Nanobody variants against a bacterial putative redox protein

The starting design is a 116-residue nanobody that sits against a mostly helical face of its target, a putative redox protein from bacteria. All structures and outcomes here are computed, and none has been confirmed by experiment.

Target sequence: MKATIDWSGNASFKATSGSGHSVQMDGPPDHGGNNLGPRPMEMLLMGLGGCSSFDVMSILQKSRQDVTDCRAELEAERADAVPSVFTRIHLHFIVTGNNLKENLVKRAVSLSAEKYCSASIMLEKAGVEISHSYEIHEPA

Starting design: QLQLVESGGGLVQAGGSMRLSCAASGSIIDYEMGWHRQAPGKQRELVAAIYKTGTFYDDSVKGRFTISRDNTKNTVYLQMNSLKVEDTAVYYCARDDILRDDGDYWGQGTQVTVSS

The predicted pose of the binder on its target:
Amino acid sequence: MKATIDWSGNASFKATSGSGHSVQMDGPPDHGGNNLGPRPMEMLLMGLGGCSSFDVMSILQKSRQDVTDCRAELEAERADAVPSVFTRIHLHFIVTGNNLKENLVKRAVSLSAEKYCSASIMLEKAGVEISHSYEIHEPA
Amino acid sequence: QLQLVESGGGLVQAGGSMRLSCAASGSIIDYEMGWHRQAPGKQRELVAAIYKTGTFYDDSVKGRFTISRDNTKNTVYLQMNSLKVEDTAVYYCARDDILRDDGDYWGQGTQVTVSS
């Protein structure tokens, strides 16, 4: 897995993945940025949310659940220190589908966080306290 | 090759209790272990599963069945209380790995028959 990060001036950077896709990162105005893209630490949260959601969706589909949508809302706390590392992250999954079995949704979220999600496991090994919750919706 | 051997099945009257055991020939500590059942003419269904301390129960057995594990003995248990005729099935122990198609291992099954 490879990535290229190119400075774009001030606190702005263009990140290009080895798969050929780009994201513009930027800093906040009070740290020399223009707020034109996600912060580097926000990219880690976005990666965690994507990794976990992929596992939740895959587990539910293999459990023969008629899932139609998944939204993950992440909240993180950072140390009041330098470096300002993540200390706590909470993932709240909003899972939408037809006649979903709650026990299977709970199982999918737990298995993602505790067994399958590489990002979640890596952060926990680094001392980040990770928690999760879910809610279930019927499609409109 | 992991081997799973179920025991404890048999005939029981409705309202009775039974405990199934599953002995594994290797370590189960890092795996989800499950009990599945297949009634005559029905599809095999997941009844209960356990990963670390987290448990799953199908709604048809919740409150009546309890899954547990002893990792030092590589053994999984299913305590079945308040048994109903509808619980009659062959019960299979499995080491489940839902995101890996070639990760599942199955026992030979043990018959549970609940008479009225």

Numbering runs sequentially along each chain, without an antibody scheme. The binder's CDR1 and CDR2 lie along the target helix running from N103 to Y116, with help from framework residues L46 and D59. CDR3 reaches from target Y116 to another helix, which carries D55, S58, I59 and K62.

Round 1 swaps binder E to R at position 32 and I to L at position 98. E32 forms a salt bridge with target R107 and rests against L111, while I98 contacts target I59, K62 and Y116, with a backbone hydrogen bond to Y116. The pair is predicted to weaken binding greatly, and no reliable pose emerges. An arginine facing target R107 may be repelled, but the two effects cannot be separated.

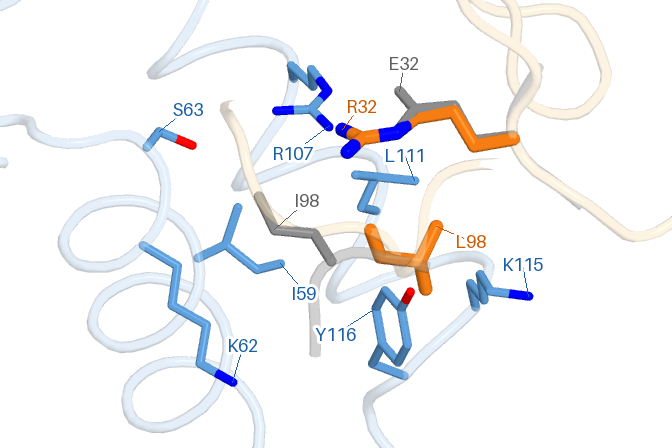
Binder I to L at position 98 and E to R at position 32, overlaid on the earlier pose, with old side chains gray, new ones orange and target residues, including I59, R107 and Y116, blue. Only one of the repeated predictions is pictured each time, with dashes for its possible hydrogen bonds; a bond that most other predictions lack is treated as absent in the text.

Round 2 changes binder Y to E at position 51 and F to V at position 56. Y51 lies against target L111, E114 and K115, and F56 against target N103, L104 and R107. The modelled interaction gets much weaker, leaving the binder's placement uncertain. Losing both rings probably uncovers the helix, and the new glutamate may also repel target E114.

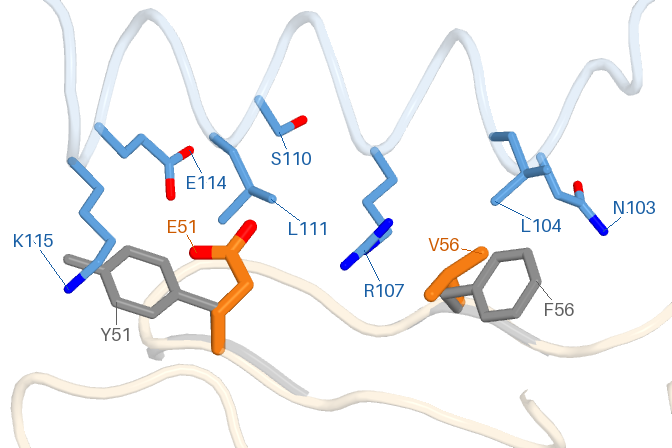
Binder Y to E at position 51 and F to V at position 56, overlaid on the earlier pose near target L104, R107, L111 and E114.

Round 3 swaps binder D to L at both positions 97 and 101. D97 hydrogen-bonds to target Y116, and D101 forms a salt bridge with target K62. Predicted binding falls sharply, with no dependable pose. Leucine's side chain can make neither polar contact, and either loss could be responsible.

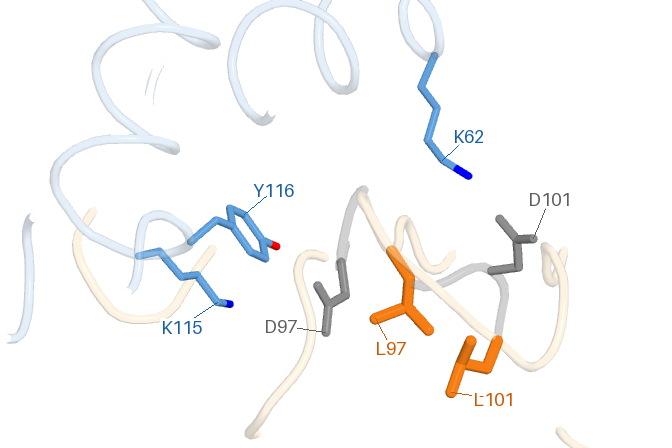
Binder D to L at positions 97 and 101, with target K62, K115 and Y116.

Round 4 pairs binder Y to H at position 51 with L to Y at position 99. Y51 covers target L111, E114 and K115, while L99 nestles among target D55, S58, I59 and Y116. The result is a far weaker modelled interaction and an unsettled pose. Histidine may cover too little of the helix, or tyrosine may be too bulky for the leucine's site.

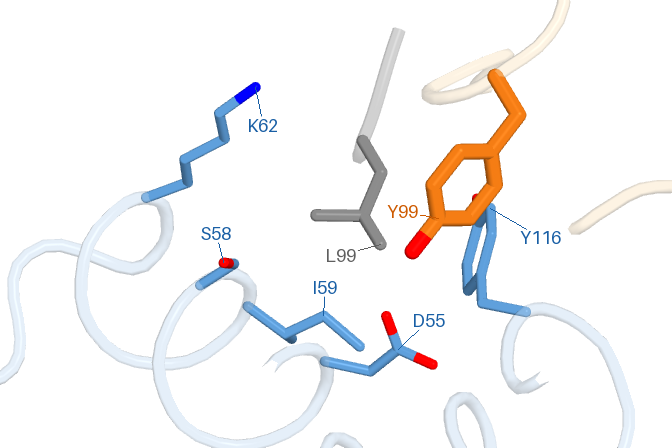
Binder L to Y at position 99, overlaid on the earlier pose among target D55, S58, I59 and Y116.

Round 5 makes a single swap, L to V at position 99, at the binder residue touching target D55, S58, I59 and Y116. This is predicted to weaken binding. The new contacts cannot be placed with confidence, but valine is also hydrophobic, so its shorter reach or different branching is the likely cost.

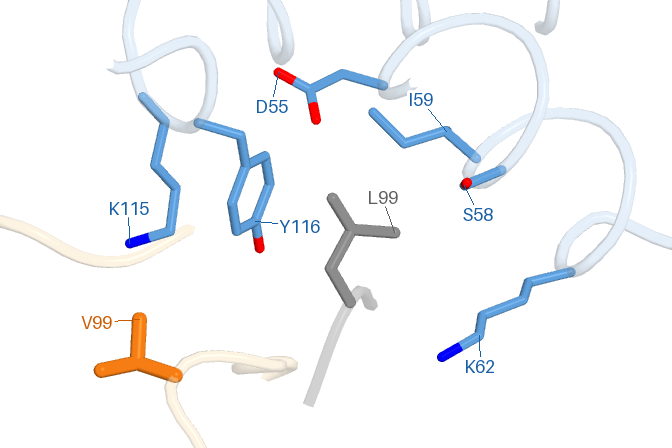
Binder L to V at position 99, overlaid on the earlier pose among target D55, S58, I59 and Y116.

Round 6 swaps binder Y to R at position 51 and I to Y at position 98. The old tyrosine meets target L111, E114 and K115, and the isoleucine meets target I59, K62 and Y116. Computed binding is much weaker, without a credible pose. Arginine may be a poor substitute for a ring, and the new tyrosine may crowd its neighbours.

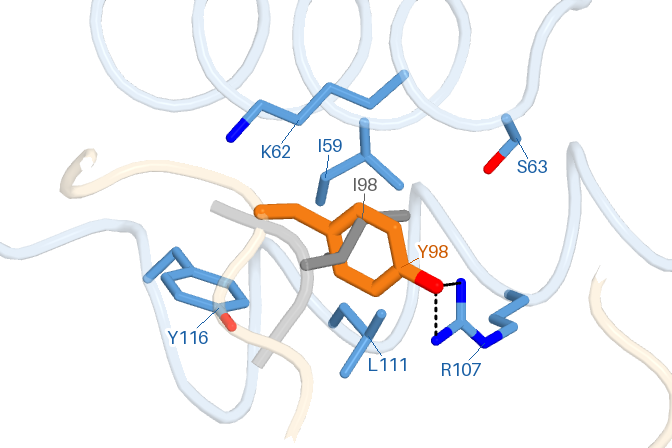
Binder I to Y at position 98, with target I59, K62, S63 and Y116.

Round 7 changes binder K to N at position 52, where the lysine only grazes target E114. Predicted binding is essentially unchanged, and the swap is not kept. Asparagine brushes the same residue, suggesting that neither side chain contributes much.

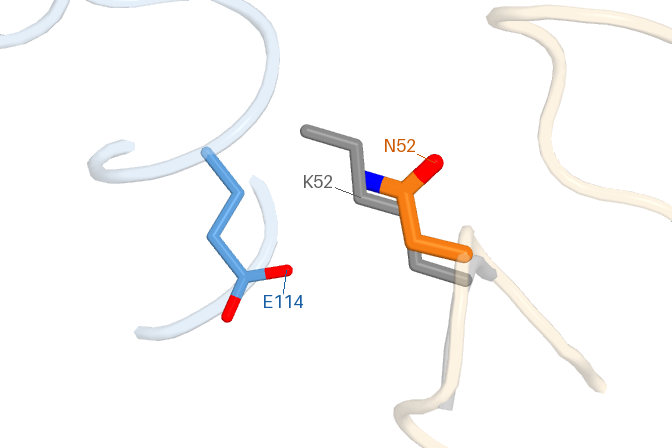
Binder K to N at position 52, beside target E114.

Round 8 takes binder D to L at position 97 alone, replacing the aspartate that hydrogen-bonds to target Y116. The modelled interaction gets far weaker, and the pose becomes unreliable. This swap is therefore enough to produce a loss like that of round 3, probably because it removes the hydrogen bond.

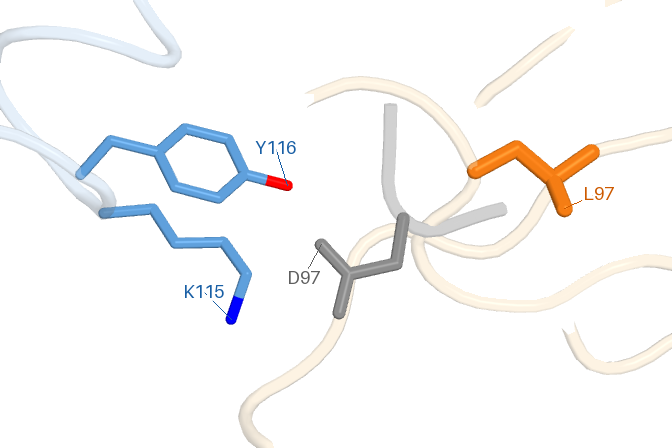
Binder D to L at position 97, with target K115 and Y116.

Round 9 combines binder Y to R at position 51 with D to L at position 101. Y51 rests on target L111, E114 and K115, and D101 pairs with target K62. Together the swaps are predicted to weaken binding severely, and no clear pose results. The arginine is shared with round 6, which casts suspicion on it, though the missing salt bridge could also matter.

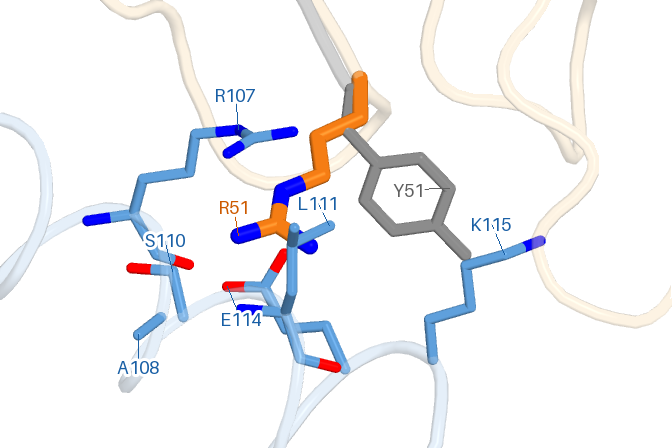
Binder Y to R at position 51, overlaid on the earlier pose near target L111, E114 and K115.

Round 10 swaps binder F to M at position 56 and D to Y at position 97. F56 touches target N103, L104 and R107, and D97 bonds to target Y116. Binding is expected to be much weaker, and the binder cannot be reliably placed. Given round 8, losing the aspartate could explain this, leaving methionine's effect unknown.

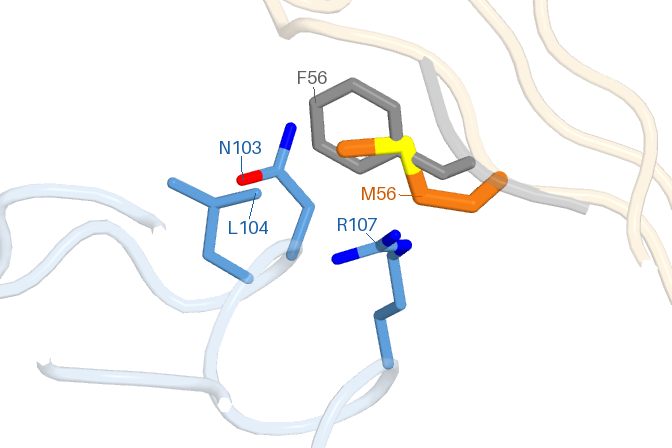
Binder F to M at position 56, with target N103, L104 and R107.

Round 11 changes binder G to S at position 54 and F to Y at position 56. G54 has no consistent target contact, while F56 lies against target N103, L104 and R107. The pair is predicted to strengthen binding, and both swaps enter the working design. S54 adds a hydrogen bond to target E114, and Y56 preserves the ring's contacts. The new bond is a plausible cause, although neither swap is tested alone.

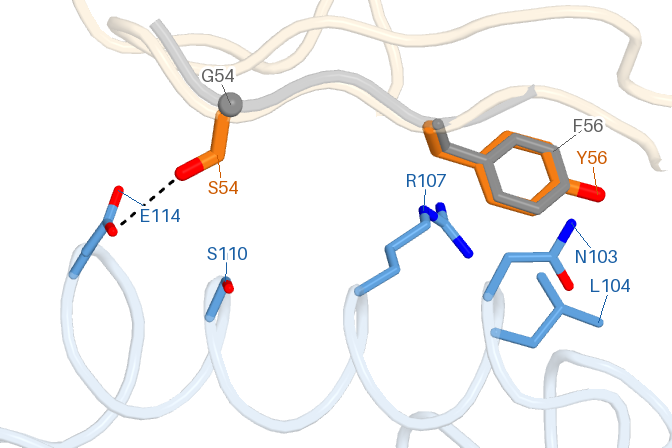
Binder F to Y at position 56 and G to S at position 54, with target N103, L104, R107 and E114.

Round 12 swaps binder D to L at position 96, where the aspartate makes no stable contact with the target. The modelled interaction gets much stronger, and L96 joins the working design. The leucine only brushes target R107. Nearby, binder L99 gains contact with target K62, while binder I98 loses a backbone hydrogen bond to that lysine. These shifts hardly explain so large a gain; removing the charge may help CDR3 settle against the target.

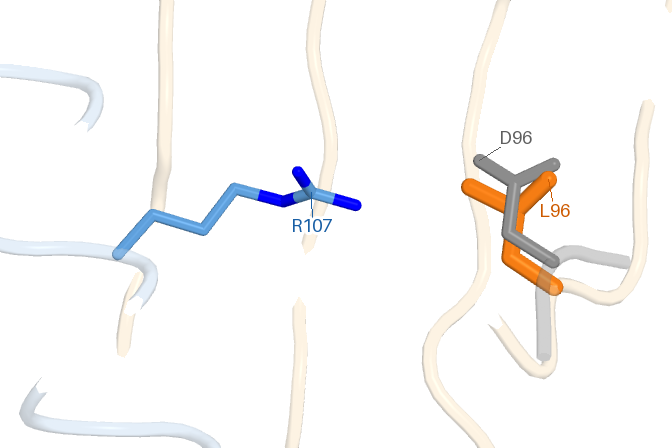
Binder D to L at position 96, beside target R107.

Round 13 pairs binder K to H at position 52 with I to L at position 98. K52 skims target E114, and I98 contacts target I59, K62 and Y116. Predicted binding drops far below that of the working design. H52 makes no consistent contact, while L98 keeps the isoleucine's partners and its backbone bond to target Y116. However, binder D97 loses its hydrogen bond to target Y116, and binder L99 leaves target D55 and S58. Backbone bonds appear from binder R44 to target R64 and binder D97 to target K62, along with a salt bridge from binder D58 to target K101. Leucine's different branching may displace CDR3, though the histidine cannot be ruled out.

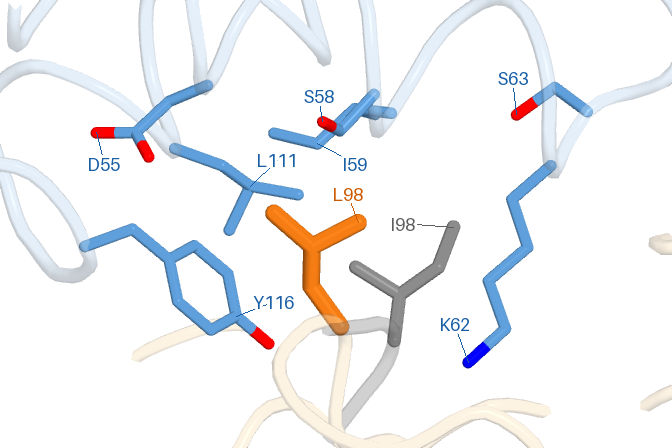
Binder I to L at position 98, with target D55, S58, I59, K62 and Y116.

Round 14 swaps binder Y to N at position 51 and Y to H at position 56. The first tyrosine covers target L111, E114 and K115, and the second covers target N103, L104 and R107. The modelled interaction weakens greatly, with no trustworthy pose. As in round 2, smaller side chains probably cover too little of the helix.

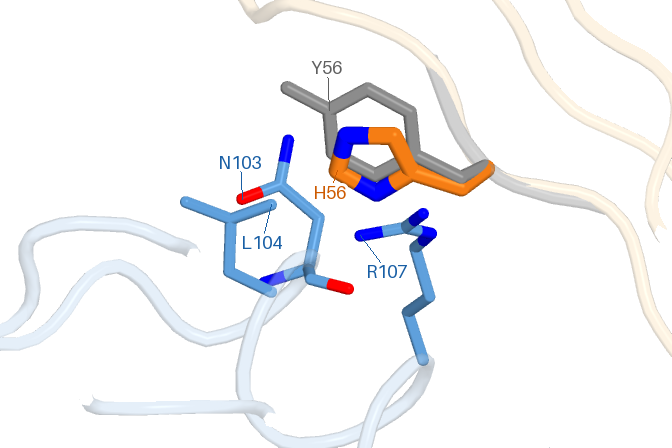
Binder Y to H at position 56, overlaid on the earlier pose near target N103, L104 and R107.

Round 15 changes binder Y to T at position 57, whose backbone hydrogen-bonds to target N103. Predicted binding stays about level, so the working design keeps its tyrosine. Threonine retains the bond, presumably because it does not depend on the side chain. Binder D58 gains a salt bridge with target K101, to no evident benefit.

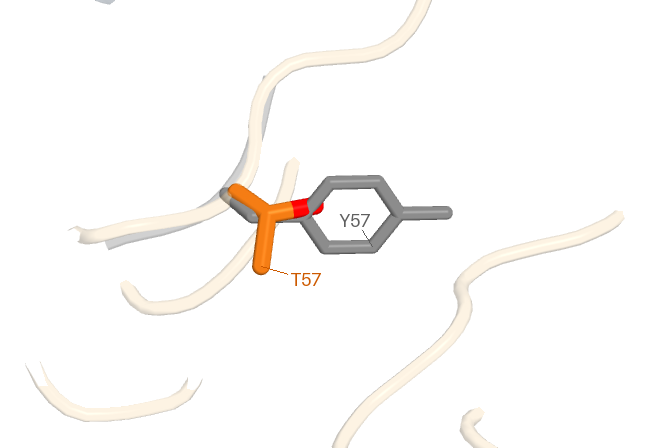
Binder Y to T at position 57, with no target residue near enough to be drawn.

The best design overall is the one from round 12, carrying G to S at position 54, F to Y at position 56 and D to L at position 96. It is predicted to bind far more strongly than the starting design, with moderate confidence in its modelled interface.

Final design: QLQLVESGGGLVQAGGSMRLSCAASGSIIDYEMGWHRQAPGKQRELVAAIYKTSTYYDDSVKGRFTISRDNTKNTVYLQMNSLKVEDTAVYYCARLDILRDDGDYWGQGTQVTVSS

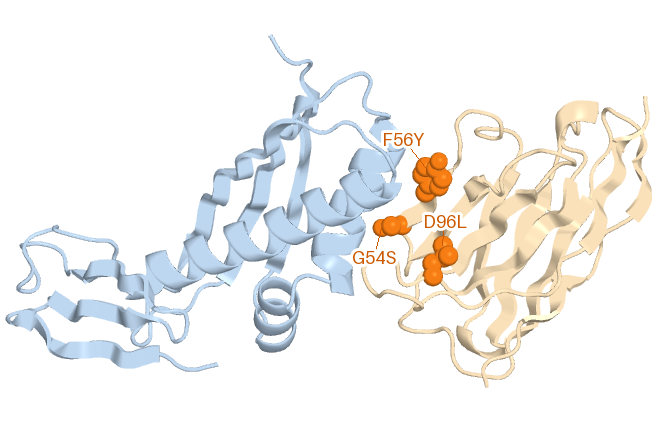
The whole final complex, with the target pale blue, the binder pale orange and the side chains that differ from the start as orange spheres.

The predictions favor a binder that covers both target helices with closely fitting side chains. In CDR3, that means aspartate at position 97 to bond with target Y116 and leucine at 99 to reach target D55, S58 and I59. Single swaps support both, and also favor leucine over aspartate at 96. Evidence from paired swaps, which is less certain, favors isoleucine at binder position 98, large aromatic rings at 51 and 56, and serine at 54 beside target E114. It is also consistent with keeping binder E32 and D101 opposite target R107 and K62. Binder positions 52 and 57 each tolerate a smaller polar residue. The changes to avoid, on these predictions, are shrinking or charging the rings at 51 and 56, reshaping the side chains at 98 and 99, and replacing the acids that bond to target R107, Y116 and K62.